# Mutating a minibinder against CheW

The target is the purine-binding chemotaxis protein CheW from a Clostridia bacterium.

Target sequence: MEQFVVFKLGQEEYGLDILKVQEIIRPFKPVKLPNSPDYVLGIIDLREEIIPIIDLKRFLNLGSLAETEETRIIVLKQNEHALGILVDEVEEVLRIDQQKITSSGDFEHNLNKEFIYGIAKVEGRLIVLLDLATVI

Starting binder: MEFSISNEAYQEKAYEMAKKFFEENGNATVEDYRAYLKSKGYPEREVQYMGVVFFLLFLARRQ

Predicted structure:
Amino acid sequence: MEQFVVFKLGQEEYGLDILKVQEIIRPFKPVKLPNSPDYVLGIIDLREEIIPIIDLKRFLNLGSLAETEETRIIVLKQNEHALGILVDEVEEVLRIDQQKITSSGDFEHNLNKEFIYGIAKVEGRLIVLLDLATVI
Amino acid sequence: MEFSISNEAYQEKAYEMAKKFFEENGNATVEDYRAYLKSKGYPEREVQYMGVVFFLLFLARRQ
């Protein structure tokens, strides 16, 4: 992994491997599903692809998201599956050298370590790199 | 009933079908469920939707 889509949940920066990102879109109202967990916002029909949408902040137990003009959906894809994650803001695509990434075991964090690929420190920024493969 | 992602009756049917399959086949993957649906003659769009419903049951178990 060398390039990451950097985004915000609250005031903290997170990254996802760009190779897992299909596209980034502005939110539109998902169709709600019965009997789904509260972090599941529903589903959308995106160019004939049916995609579940989740509130990533709620899924990761980091609070709740208040939608603004900066809110985005990052559409992730792995194999035959797609998953939309609602995030507070998408900032940039950033190349991060592997040498600047430390394992989650060396860093104290409230996030479930199952979802952490590593922690990067880049020009005074702390970026939590996520691995959501077990979710998709 | 007619398939539409916004059809509430279809949504409930899809959920109950996915739940039953999940309970009867505890180790089944989304791919297993989609293959099962294809074998029953469901159209591709319905298979895609029902697979998503099944996937969300997996997510619910992780929480």

All structures and outcomes here are computed rather than measured, with binding predicted from a model's assessment of the interface.

Variant 1. I5Y+Q11N+R45K+L56H alters four binder contacts. I5 rests on target V31, I43 and I50, Q11 hydrogen-bonds to target K32's backbone, R45 forms salt bridges with target D45 and E48, and L56 meets target V40. The variant ranks far lower than the start. No reliable pose emerges, so the cause is unclear.

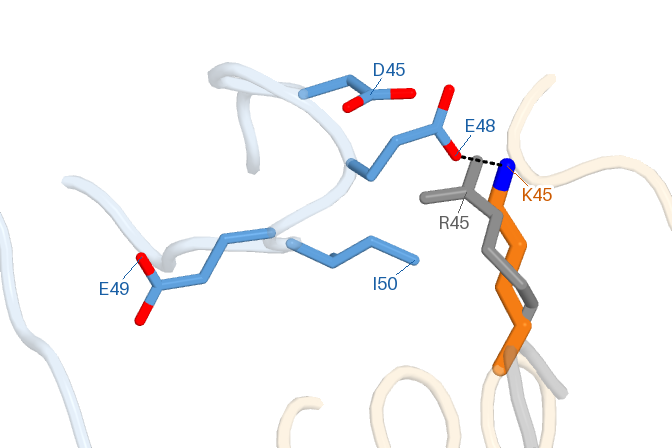
R45K beside target D45, E48, E49 and I50, with the old side chain gray, the new orange and target residues blue. In every panel, a dashed line is a polar contact in that particular model; the text goes by what most predictions agree on, which may be fewer bonds.

Variant 2. F3N+V30Q+R45K+Q48D again changes R45, along with F3, which grazes target I50, V30, which meets target H81, and Q48, which hydrogen-bonds to target I50's backbone. The modelled interface deteriorates sharply, leaving the binder's placement uncertain. Both variants so far share R45K, making it a suspect, though it is not isolated.

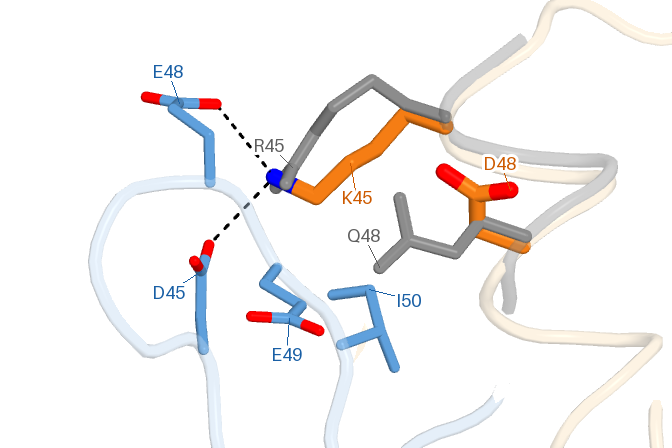
R45K and Q48D with target D45, E48, E49 and I50.

Variant 3. In S6E+R34K+A60E, the outgoing serine touches target V31, the arginine brushes target E80 and H81, and the alanine meets target P37. This variant ranks higher and becomes the best design so far. The mutated positions keep similar contacts, while binder L56 gains target P52 and binder L59 gains target F59. Better hydrophobic seating may explain the gain.

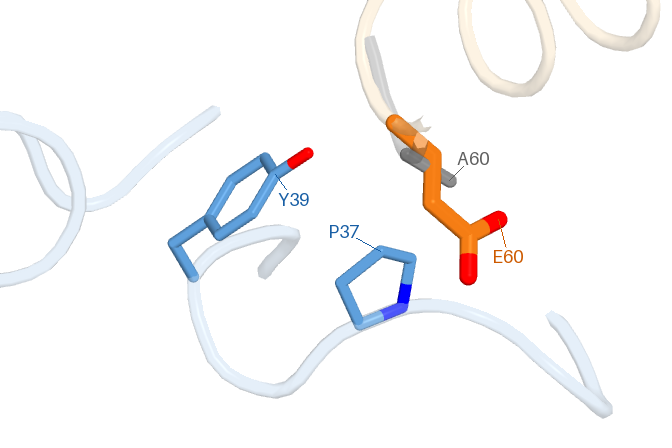
A60E with target P37 and Y39.

Variant 4. I5Y+Q11L+E12F+L59Y replaces binder residues lying along target V31 to P34, plus the leucine against target Y39, F59 and V135. The combination is predicted to be severely damaging, and no dependable pose results. Leucine cannot reproduce Q11's side-chain hydrogen bond, and three new rings may crowd the interface.

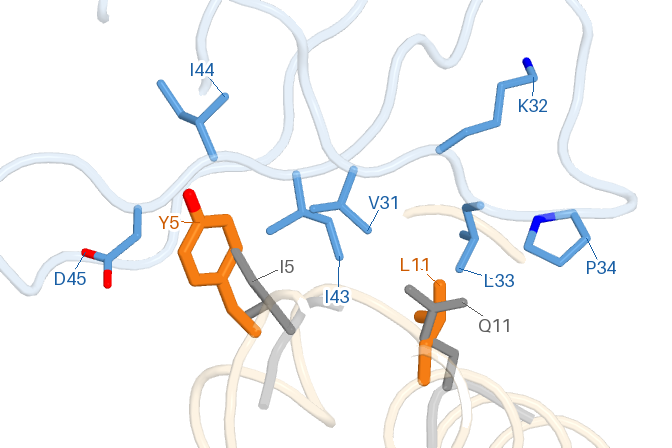
I5Y and Q11L with target V31 to P34 and I43 to D45.

Variant 5. Y15Q+K38R+V52A+F58L changes a tyrosine against target N35, a valine against target I50 and P52, and two residues without lasting contacts. The modelled interface improves, and all four mutations carry forward. Q15 now hydrogen-bonds to target P34's backbone, R38 forms a salt bridge with target E80, and A52 still meets target P52. The new polar links plausibly help, and alanine may let its helix settle closer.

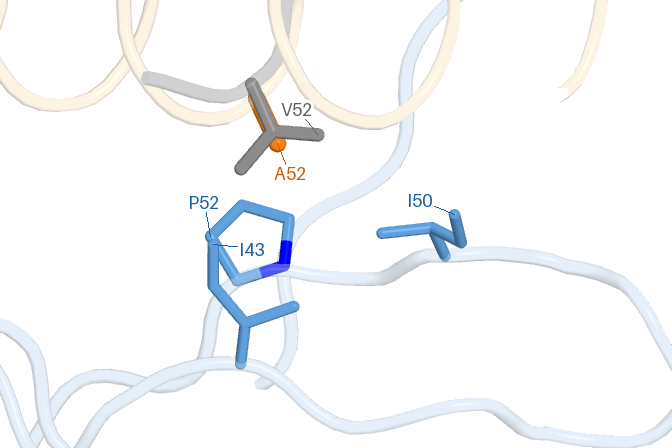
V52A with target I43, I50 and P52.

Variant 6. Before K34L+F55Y+R62H, K34 hydrogen-bonds to target E80's backbone, F55 nestles among target P52, H81, L83, V135 and I136, and R62 pairs with target E114. The mutations are predicted to be tolerated, with no real gain, and are not kept. L34 loses its bond and Y55 has fewer partners, but H62 hydrogen-bonds to target E114 and adds packing against target F115 and V135, perhaps compensating.

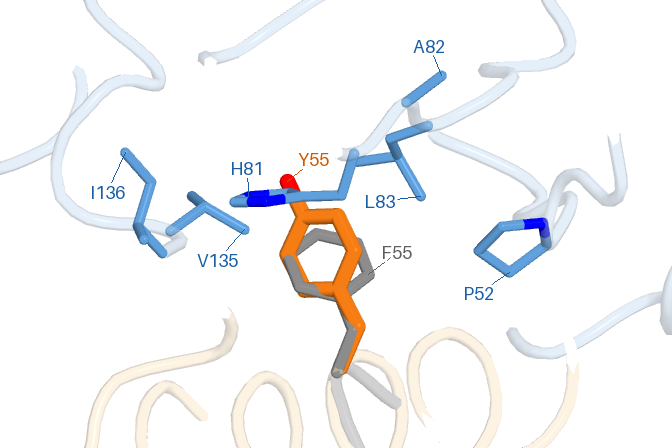
F55Y with target P52, H81, L83, V135 and I136.

Variant 7. F3M+E31D+R45Y+Q48L changes E31, hydrogen-bonded to target H81, and three residues around target I50, including the salt-bridging R45. The result is inferior by the score. L48 still touches target I50 but loses the backbone bond, M3 and Y45 disengage, and D31 scarcely reaches CheW. Binder R38 also loses its salt bridge, so missing polar links are a likely cause.

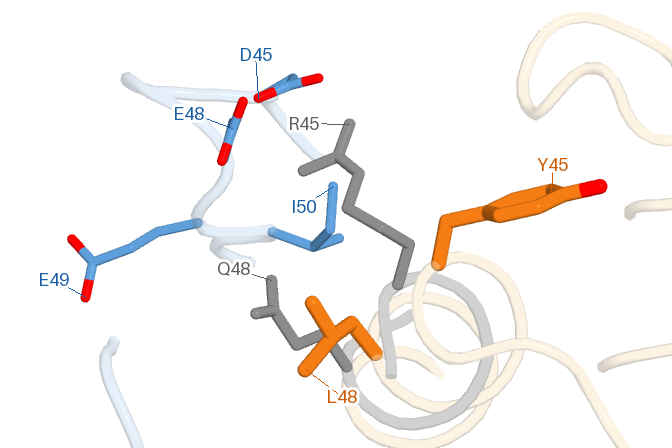
R45Y and Q48L with target D45, E48, E49 and I50.

Variant 8. F3E+R45H+L56W replaces two binder residues touching target I50 and the leucine on target V40 and P52. It is predicted to diminish binding greatly, and the model settles on no convincing arrangement. Tryptophan may be too large here, while the mostly neutral histidine is probably a poor partner for CheW's acids.

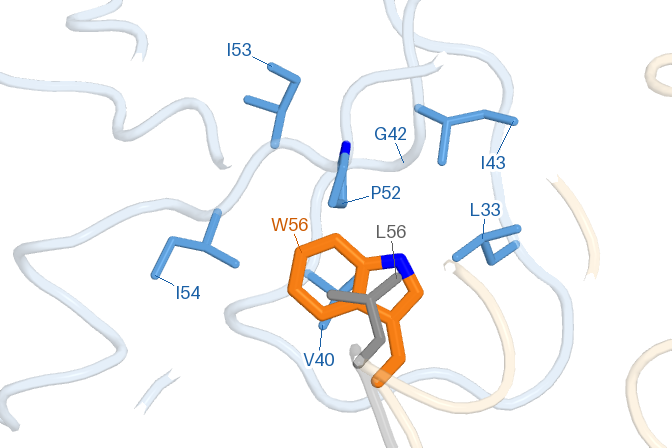
L56W with target L33, V40, I43, P52 and I54.

Variant 9. F3H+R38K+A52S+E60A alters residues contacting target I50, E80, P52 and P37, respectively. It ranks far below the best design so far. H3 and K38 make no lasting contact and A60 leaves target P37, although S52 stays on target P52. The lost salt bridge and a hydroxyl in nonpolar surroundings could both contribute.

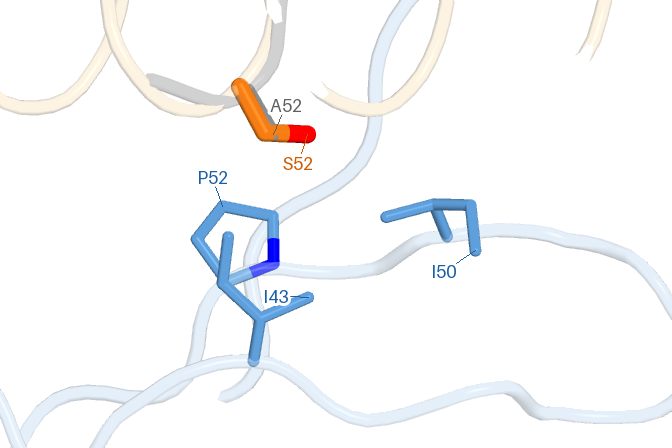
A52S with target I43, I50 and P52.

Variant 10. Q11N+Y49E+L56F+L59D changes the glutamine bonded to target K32 and three packing residues: Y49 on target I43 and I50, L56 on target V40 and P52, and L59 on target I54, F59 and V135. The modelled interface deteriorates drastically. The binder adopts another pose, with E49 pairing with target R72. Placing two acids on the original hydrophobic surface is probably too costly.

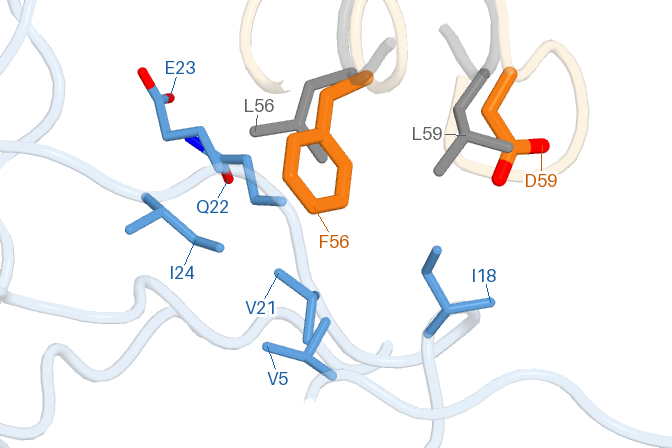
L56F and L59D, with the old binder laid onto the new pose, near target V5, I18 and V21 to I24.

Variant 11. Q11R+L56E+L59S+R62E revisits that glutamine and both packing leucines, and reverses the charge facing target E114. It is far inferior by the score, with no trustworthy pose. Polar replacements for the leucines likely weaken the hydrophobic contact, and E62 may repel target E114.

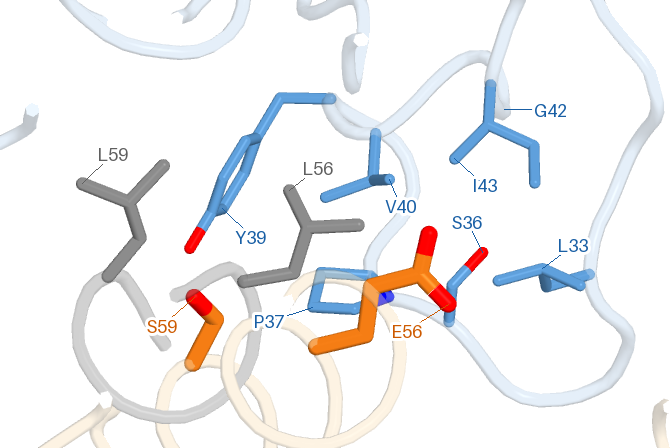
L56E and L59S with target L33, P37, Y39, V40 and I43.

Variant 12. In F22L+E31S+Q48M+F55I, the original F22 has no stable target partner, E31 bonds to target H81, Q48 bonds to target I50, and F55 covers the patch around target P52 and L83. The set is predicted to boost binding and becomes the best design so far. S31 and M48 keep their partners, while I55 retains only target P52. Binder K34 gains target H81 and binder L59 gains target L83, suggesting that removing the ring lets neighbours move in.

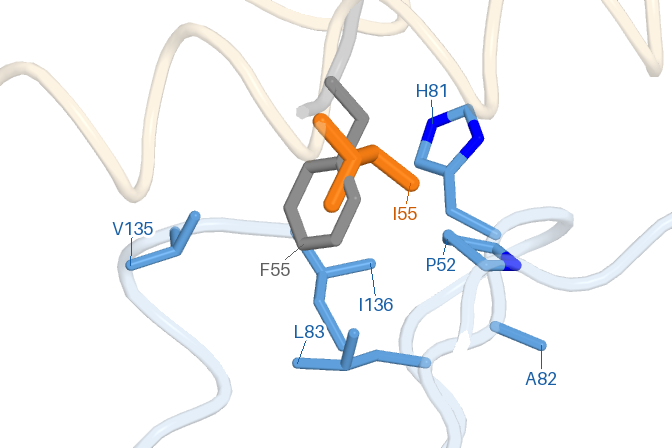
F55I with target P52, H81, L83, V135 and I136.

Variant 13. E12A+Y49F+R62Q affects a glutamate skimming target P34, the tyrosine on target I43 and I50, and the arginine paired with target E114. The ranking is essentially unchanged, and the mutations are left behind. F49 preserves the packing, while Q62 loses the salt bridge but still touches target F115. Both the hydroxyl and that bridge appear dispensable.

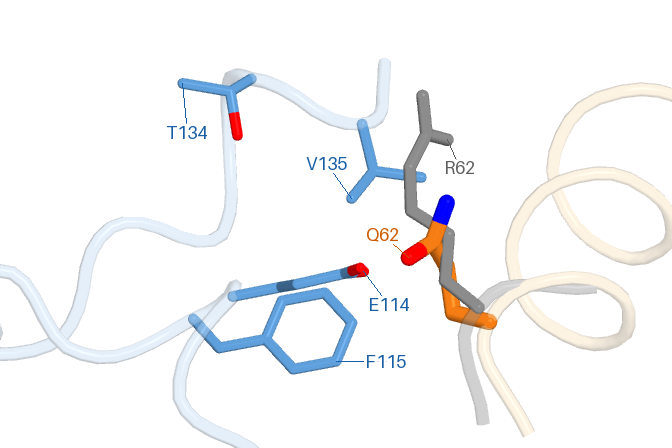
R62Q with target E114, F115, T134 and V135.

Variant 14. A52Y+L58H+E60M+R62N replaces residues that meet target P52, graze V135, touch P37 and pair with E114, respectively. This variant ranks much lower. The pose shifts: Y52 spreads from target I43 to I136, N62 disengages, and binder V30, S31 and K34 lose links to target E80 and H81. Despite its extra contacts, the tyrosine may act as a wedge.

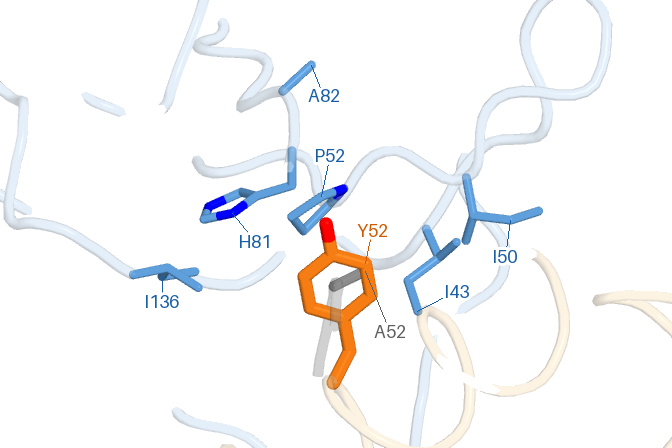
A52Y with target I43, I50, P52, H81 and I136.

Variant 15. R45L+Y49K+E60D changes the arginine paired with target D45, the ring on target I43 and I50, and the glutamate against target P37. It is predicted to be highly damaging. L45 touches target I50 but cannot form a salt bridge, K49 hardly reaches that isoleucine, and D60 leaves target P37. Positions 45 and 49 seem to have their charged and hydrophobic roles reversed.

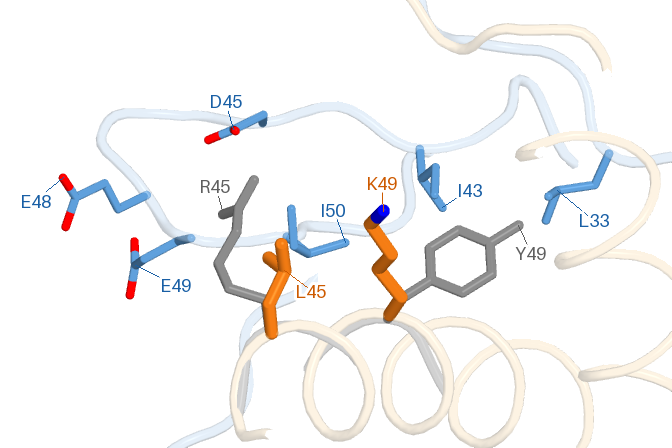
R45L and Y49K with target I43, D45, E48 and I50.

Variant 16. I5M+Y49H+I55A+Q63D alters I5 and Y49 around target I50, I55 on target P52, and Q63 on target Y39 and F59. The modelled interface deteriorates badly. M5 gains partners, but H49 keeps only target I43, A55 loses contact, and D63 lets go of target F59. Thinner packing along the third helix probably outweighs the methionine's additions.

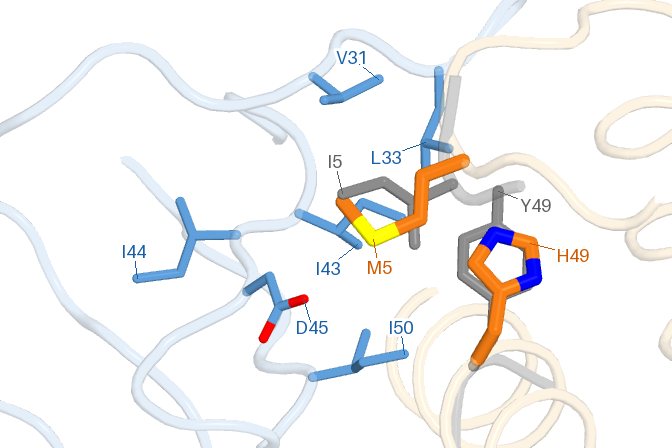
I5M and Y49H with target V31, L33, I43, D45 and I50.

The best design overall is variant 12, which ranks far higher than the start and carries S6E+Y15Q+F22L+E31S+R34K+K38R+Q48M+V52A+F55I+F58L+A60E.

Final binder: MEFSIENEAYQEKAQEMAKKFLEENGNATVSDYKAYLRSKGYPEREVMYMGAVFILLLLERRQ

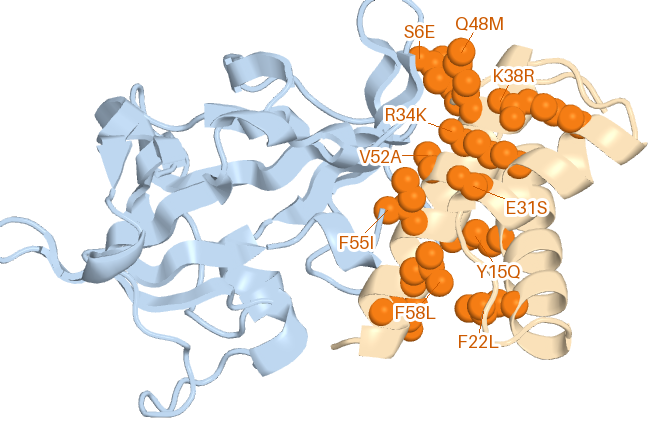
The final complex, with CheW pale blue, the binder pale orange and side chains that differ from the start as orange spheres.

The predictions favor a binder whose third helix lays nonpolar side chains along CheW. That means an aromatic ring at 49 against target I43 and I50, a small alanine at 52 and a larger hydrophobe at 55 over target P52, and leucines at 56 and 59 reaching target V40, I54, F59, L83 and V135.

Around that core, they favor polar anchors: glutamines at 11 and 15 for the target backbone at K32 and P34, arginine at 45 for target D45, and binder S31, K34 and R38 for target E80 and H81. Binder position 62 looks more forgiving. Because the mutations come in groups, each preference is an inference, but the predictions argue against acids or big rings at 56 and 59, bulk or polarity at 52, charge at 49, and giving up Q11 or R45.